Biochemist: The target is a DUF4304 domain-containing protein from Bacteroidota.

Its sequence is: MTTAKDIQTDFIKTYLKPTLKEHGFKTSGQTWWKSKGDFFLVINLQNSQWNSKEELSFCLNIGVALTEKLADKEKKKATYVDLATQVREDAYLTEERQQIKKSQGGWLGYKITDKTNLSEFITDFKIDLEDNILKILNSFETLHDCITFYQKFGFWGDNLKRQIEDCGLKTN

The starting minibinder is: MDNEEENIILIIINLIEDGPEYGEHKIRKSGDKSEEAEEIIKILEKAKELIDNLKEEFNKLLS

Modelled complex:
């Protein structure tokens, strides 16, 4: 019997991992990172705590980590706990894409069921990842670019600025 | 406190907020439109607001 988790595993293996690798991300578990020098781009796939064999939801936690503040002393790996700022995938999407996702009935980002057609799911998800999320993340060339994007998110924008200032860098 | 420990606390606060969000989802998916269901949704929305306030208070302690 094919479960929702089986379909998600196939989605990750056949689409998500290869696509992020093509864009220069490294990975461990359900976290992907890419160095930009002074900061890392980080994407983390978070599963709902209330998933079942028939239905699961998951979201992407997406943000930047500061190279100087990484837990990794060799400064080669960034993980979810290193993030100086993060927002979920909707923050990178158009209002239209947000409404489409909401209409699909999931409570946490994306919904997969044991009846989900994987090819159709990938076709839809690809719009969000490749045309929106990765386009925005790849545009970040400097910490100033990161501040400019995240400042509209209140707490997470403030947290980014605070952590940058902790490193002795100016944020204005 | 080191950066990882601070960020773990923020992550935990975000995870706590997912509880009320899931609760609202379950009520809306059930189709229950009663006054009781609407009051529970209001309580869950208030919980999310309080959790957001905790993030701000924790950030002030880190500053």
């Amino acid at each position: 019997m094919t479960t929702a988790k089986d379909i998600q595993t196939d989605f990750i293996k056949t689409y998500l991992k290869p696509t992020l690798k093509e864009h220069g991300f490294k990975t461990s578990g359900q976290t992907w990172w890419k160095s930009k020098g002074d900061f890392f781009l980080v994407i983390n796939l978070q599963n709902s705590q209330w998933n079942s064999k028939e239905e699961l939801s998951f979201c992407l936690n997406i943000g930047v980590a500061l190279t100087e503040k990484l837990a990794d002393k060799e400064k080669k790996k960034a993980t979810y706990v290193d993030l100086a700022t993060q927002v979920r995938e909707d923050a990178y999407l158009t209002e239209e894409r947000q409404q489409i996702k909401k209409s699909q009935g999931g409570w946490l980002g994306y919904k997969i069921t044991d009846k989900t057609n994987l090819s159709e799911f990938i076709t839809d998800f690809k719009i969000d990842l490749e045309d929106n999320i990765l386009k925005i993340l790849n545009s970040f060339e400097t910490l100033h670019d990161c501040i400019t994007f995240y400042q509209k998110f209140g707490f997470w924008g403030d947290n980014l600025k605070r952590q940058i200032e902790d490193c002795g860098l100016k944020t204005n | 406190m080191d950066n990882e420990e601070e960020n773990i606390i923020l992550i935990i606060i975000n995870l706590i907020e997912d509880g009320p969000e899931y609760g609202e989802h379950k009520i809306r998916k059930s189709g229950d439109k009663s006054e009781e269901a609407e009051e529970i949704i209001k309580i869950l929305e208030k919980a999310k607001e309080l959790i957001d306030n905790l993030k701000e208070e924790f950030n002030k302690l880190l500053s």

Structural biologist: Every structure and change in binding here is computed, not measured.

Biochemist: The first round makes E4->R and L15->I in the binder. What happens?

Structural biologist: Computed binding is about the same, so the starting design stays. Both positions lie in the binder's first helix. Arginine rests on target V81 as glutamate did, and isoleucine, like leucine, only grazes target Q46 and Q49. Neither the charge reversal nor the altered branching adds a partner.

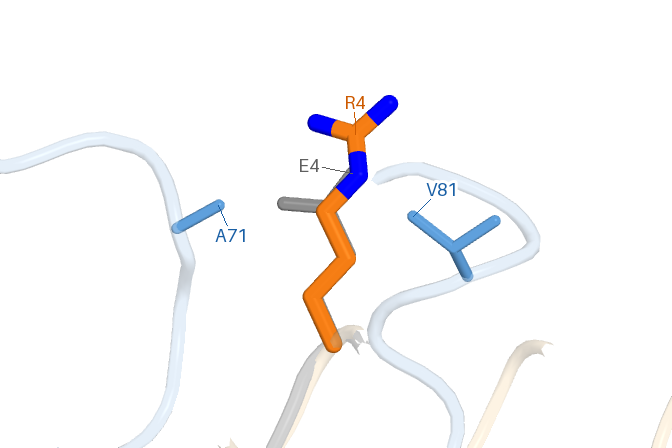
E4->R beside target A71 and V81, with the old side chain gray, the new one orange and target residues blue. Here and below, any dashes link polar atoms that lie close in one sampled model; the description keeps to bonds found in a majority of the models.

Biochemist: What about N7->M with L10->W?

Structural biologist: That pair is predicted to impair binding. In the first helix, binder N7 hydrogen-bonds to target Q163 and the backbone of V81 and L83, while binder L10 lies against target F155 and W156. The variant cannot be placed reliably. Methionine lacks the amide for those bonds and tryptophan may be too bulky, so either could be responsible.

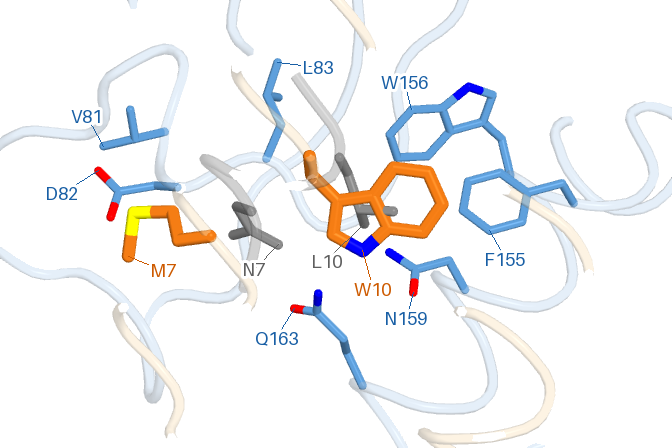
N7->M and L10->W overlaid on the earlier pose, near target V81, L83, F155, W156 and Q163.

Biochemist: How do H25->F and S63->Y fare?

Structural biologist: Computed binding goes down sharply. Binder H25, in the first helix, leans on target W107, and the binder's terminal S63 just brushes target R162. With no dependable model of the new complex, I cannot tell which of the new rings is unwelcome.

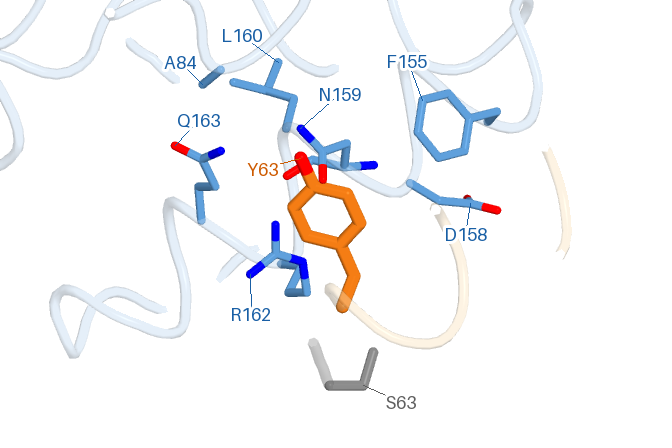
S63->Y overlaid on the earlier pose, near target F155, N159 and R162.

Biochemist: And N7->F together with Y22->L?

Structural biologist: This is expected to be a much weaker binder, and its placement is uncertain. Phenylalanine cannot supply the side-chain hydrogen bonds of binder N7. Farther along the first helix, leucine removes the ring that Y22 sets against target W50 and W107. Both losses could matter.

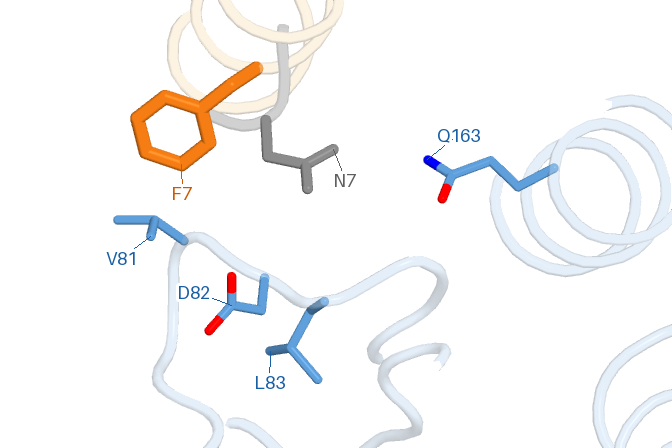
N7->F with target V81, D82, L83 and Q163.

Biochemist: What does D18->G do alone?

Structural biologist: It is far inferior by the score. Binder D18, in the first helix, forms a salt bridge with target R88, hydrogen-bonds to Q46 and sits against W107. The glycine variant has no convincing bound arrangement. Losing the carboxylate probably removes a polar anchor, and glycine may also loosen the helix.

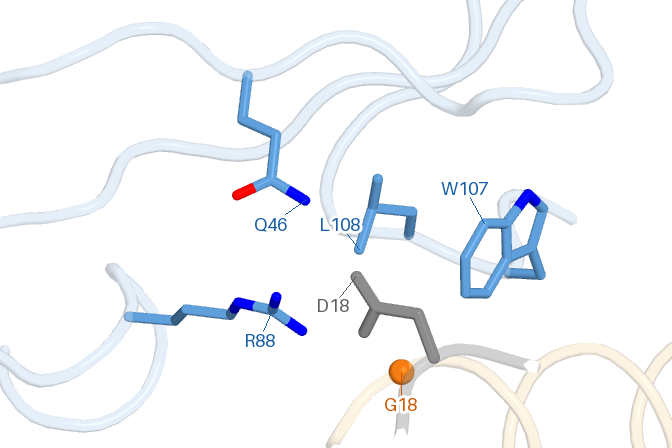
D18->G with target Q46, R88, W107 and L108.

Biochemist: Next come E4->Y and I11->W.

Structural biologist: Predicted binding holds roughly level, and the pair is not kept. Tyrosine at binder position 4 still meets target V81. In the same helix, I11 contacts target Y80 and V81, whereas tryptophan reaches N61, Y80 and Q86. Elsewhere, binder N59 loses its hydrogen bond to target R162. There seems to be room for larger rings here, but the contacts are exchanged without net benefit.

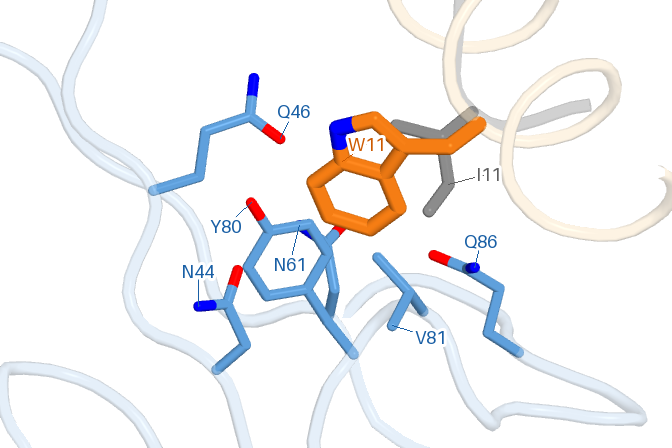
I11->W with target N61, Y80, V81 and Q86.

Biochemist: What follows from N7->Q and L10->R?

Structural biologist: Computed binding goes down, and no trustworthy pose emerges. Glutamine keeps the amide of binder N7, but its extra carbon may misalign the bonds to the target backbone. Arginine puts a charge where leucine offered a nonpolar surface to target F155 and W156. This round cannot separate the two effects.

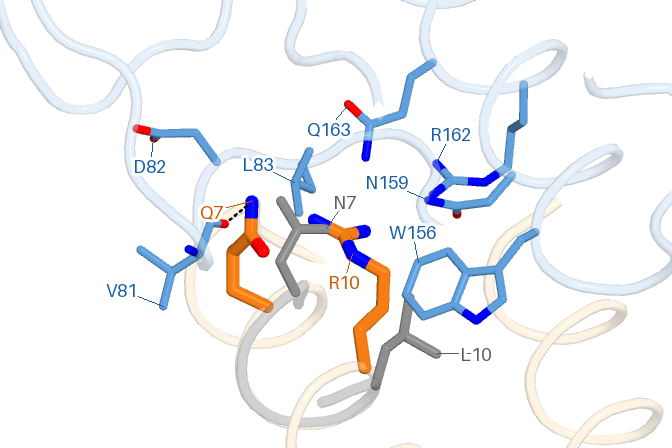
N7->Q and L10->R with target V81, L83, W156, R162 and Q163.

Biochemist: How about Y22->V by itself?

Structural biologist: It is predicted to impair binding severely, leaving the binder's position unresolved. Here the loss belongs to position 22 alone. Valine is probably too short to cover target W50 and W107 as the tyrosine ring does, and its branching is less suited to a helix.

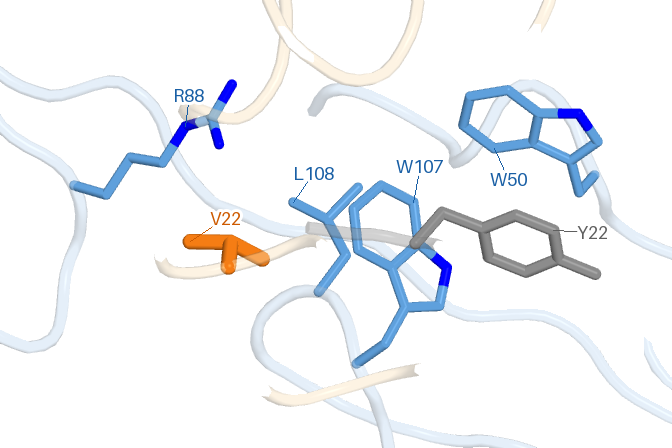
Y22->V overlaid on the earlier pose, near target W50, R88, W107 and L108.

Biochemist: And Y22->W, paired with K55->T?

Structural biologist: That variant is far inferior by the score, with no reliable contacts to inspect. Tryptophan is aromatic, but may fit target W50 and W107 less well than tyrosine. In the binder's second helix, threonine also replaces the long lysine chain that lay on target F155, so tryptophan cannot take the blame alone.

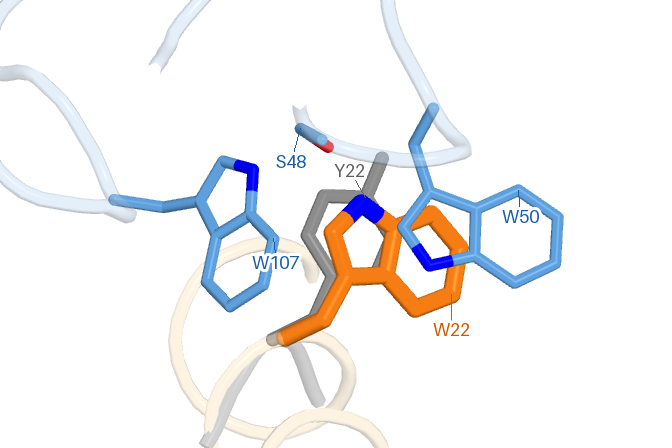
Y22->W with target S48, W50 and W107.

Biochemist: What comes of I11->S with Y22->M?

Structural biologist: A much weaker binder is expected, and the complex is poorly defined. Serine offers little of the nonpolar surface that binder I11 presents to target Y80 and V81. Methionine is hydrophobic but lacks a flat face for the target's tryptophans. Packing plausibly suffers at both sites.

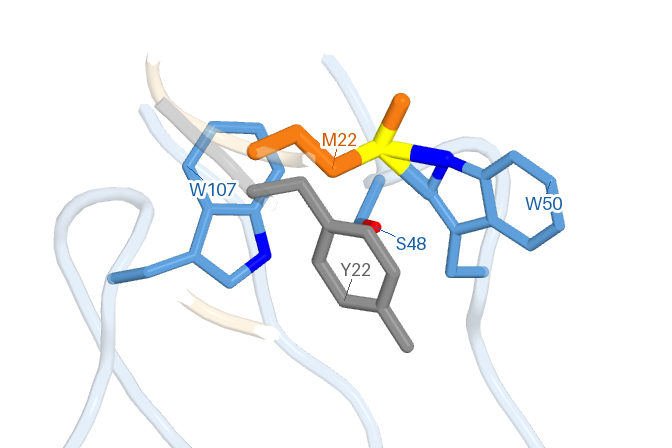
Y22->M with target S48, W50 and W107.

Biochemist: The next round combines N3->T and N7->G.

Structural biologist: Computed binding goes up, making this the best design so far. At the start of the first helix, threonine keeps asparagine's packing and backbone hydrogen bond with target K69, drops the bond to Q163 and adds contact with A71. Glycine gives up all the hydrogen bonds of binder N7 and scarcely reaches target V81, while binder E4 and I8 also ease off V81. Threonine's fit may outweigh those losses, though the pair does not isolate it. Both mutations carry forward.

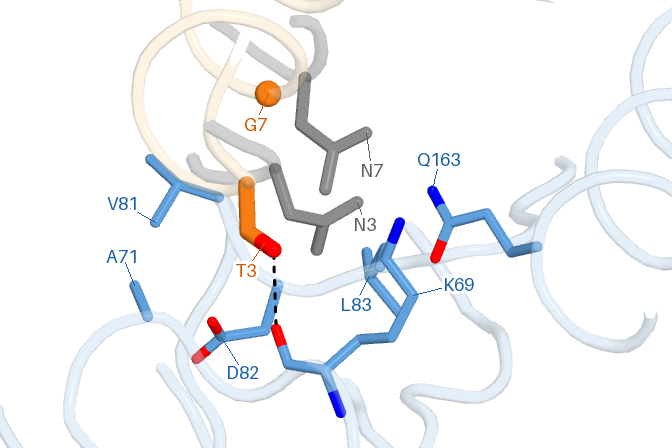
N3->T and N7->G with target K69, A71, V81, L83 and Q163.

Biochemist: On that background, what does E4->Q do?

Structural biologist: It is inferior by the score and is dropped. Binder E4 only skims target A71 and V81 in this design. Neutral glutamine settles against A71, but binder T3 loses its own contact there, which suggests that the two neighbors compete for one small surface.

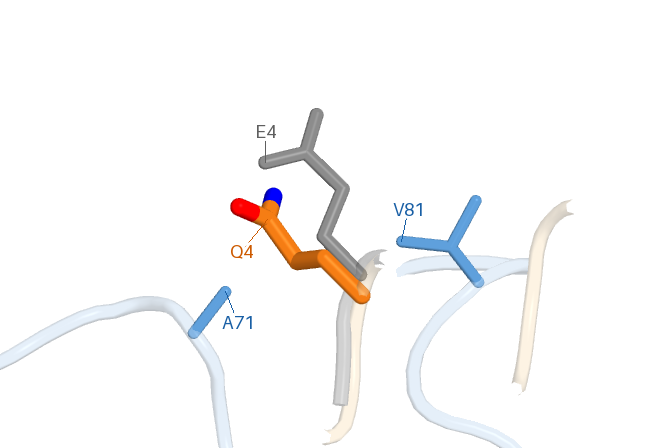
E4->Q with target A71 and V81.

Biochemist: What about D52->E and N59->V?

Structural biologist: Together they are predicted to improve binding, and both join the best design so far. They sit in the second helix, where position 52 has no persistent target contact with either acid. Binder N59 rests on target F155, while valine meets both F155 and R162. A nonpolar side chain could suit that ring and the hydrocarbon stretch of arginine. Glutamate also favors helices more than aspartate does, so the credit remains undivided.

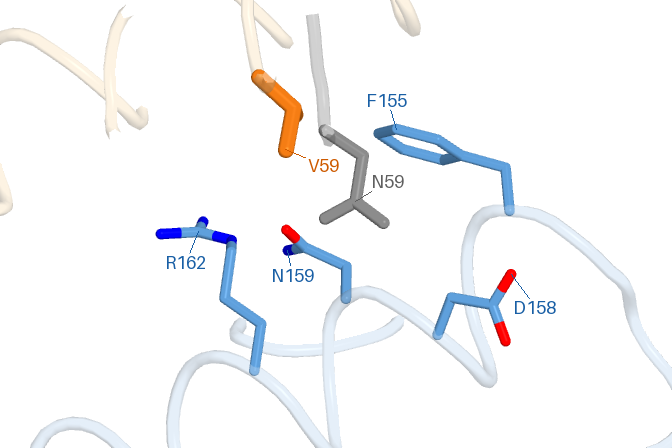
N59->V with target F155, D158, N159 and R162.

Biochemist: How does K29->N turn out?

Structural biologist: Computed binding is essentially unchanged, and lysine stays. Binder K29, late in the first helix, forms a salt bridge with target E55, while the shorter, neutral asparagine finds no lasting partner. The bridge apparently contributes little, perhaps because water competes for both charges.

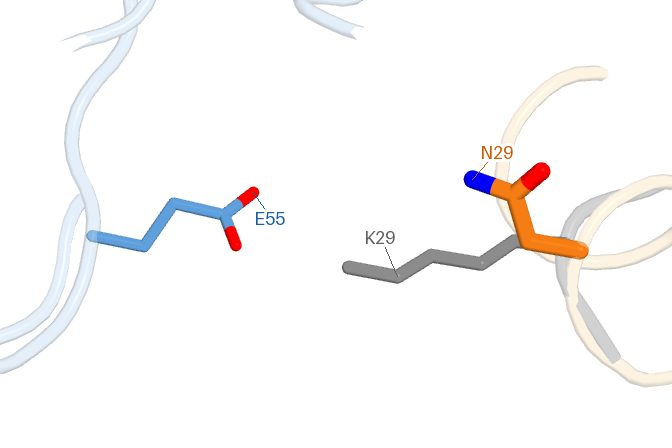
K29->N with target E55.

Biochemist: And T3->P?

Structural biologist: Proline is expected to give a weaker binder, so threonine remains. Binder T3 bonds to the backbone of target K69 and nestles against K69 and A71. Proline only glances off K69 and V81, although binder I8 regains contact with target V81. Proline cannot donate a hydrogen bond, which may explain the decline.

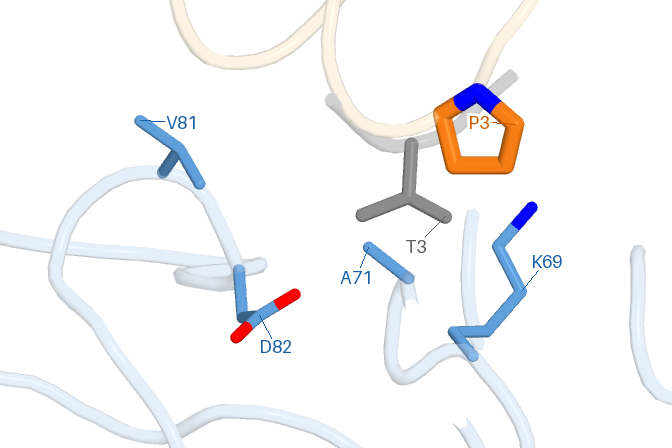
T3->P with target K69, A71, V81 and D82.

Biochemist: What happens with G7->N, which restores the original residue?

Structural biologist: It is superior by the score and becomes the best design so far. Where glycine hardly met target V81, asparagine lies against it and recovers the hydrogen bonds to Q163 and the backbone of V81 and L83. Binder I8 and E56 gain contacts with target V81 and F155, respectively, and binder T3 now bonds to the side chain of target K69 instead of its backbone. This suggests that glycine was a cost hidden within the earlier successful pair.

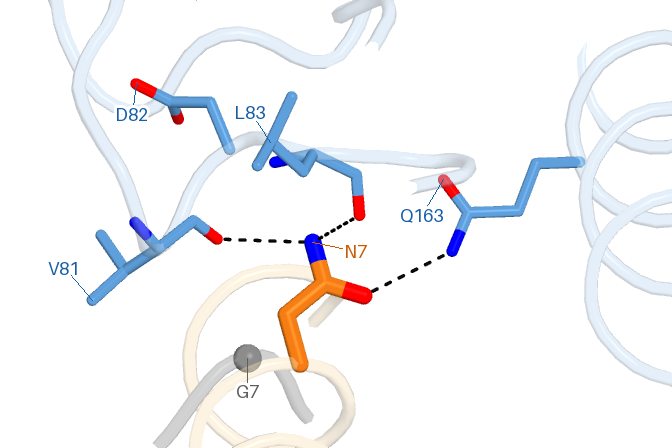
G7->N with target V81, D82, L83 and Q163.

Biochemist: What do N7->E and D18->T give?

Structural biologist: Computed binding goes down steeply, and the binder has no well-defined placement. Glutamate lacks the donor group of binder N7 and brings a negative charge near target D82. Threonine cannot replace the salt bridge from binder D18 to target R88. Either polar site, or both, may be disrupted.

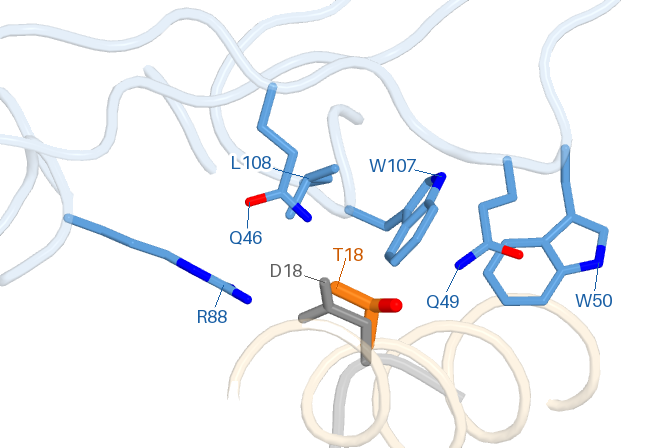
D18->T with target Q46, R88 and W107.

Biochemist: And L15->F?

Structural biologist: It is predicted to impair binding greatly. Binder L15 lightly touches target Q46 and Q49, whereas phenylalanine presses against Q46 and Y80. Those added contacts do not explain the loss. The ring might crowd target Q46, a partner of binder D18, but that is conjecture.

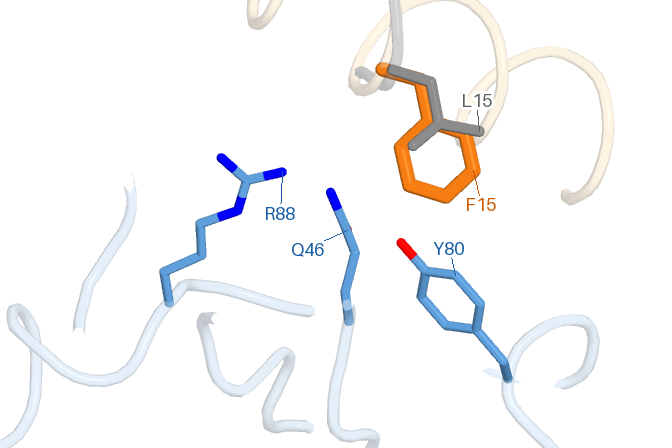
L15->F with target Q46, Y80 and R88.

Biochemist: Which design is best overall?

Structural biologist: The one carrying N3->T, D52->E and N59->V, with N7 restored. It is far superior to the start by the score, and its interface is predicted with confidence.

Its sequence is: MDTEEENIILIIINLIEDGPEYGEHKIRKSGDKSEEAEEIIKILEKAKELIENLKEEFVKLLS

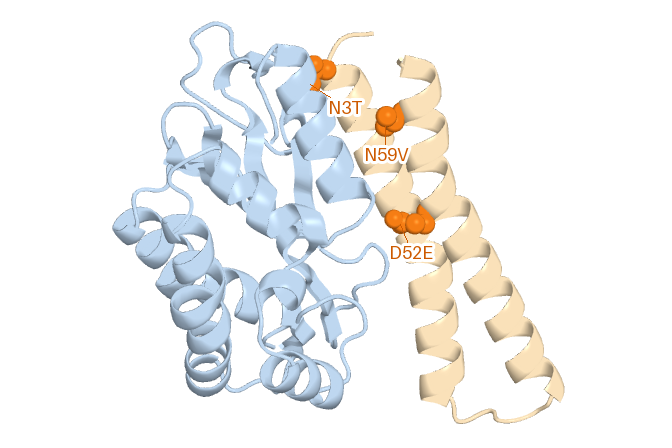
The whole final complex, with the target pale blue, the binder pale orange and side chains that differ from the start as orange spheres.

Biochemist: So what does this target want from a binder?

Structural biologist: The predictions favor a first helix with asparagine at 7, bonding to target Q163 and the backbone of V81 and L83, aspartate at 18, pairing with target R88 and Q46, and tyrosine at 22, lying against target W50 and W107. A single-mutation comparison supports each choice.

Around these, the favored design has a small hydrogen-bonding threonine at 3 for target K69, and nonpolar side chains at 10, 11 and 59 for the target's F155 and W156 patch and its Y80 and V81 patch. It also keeps binder H25 on target W107 and binder K55 on target F155, though the evidence for 10, 11, 25, 55 and 59 comes only from paired mutations. The salt bridge at binder position 29 looks dispensable.

The predictions argue against stripping the side chain from 7 or 18, replacing the tyrosine at 22, or putting proline at 3, glutamine at 4 or phenylalanine at 15. A side chain that touches more of the target does not necessarily improve predicted binding.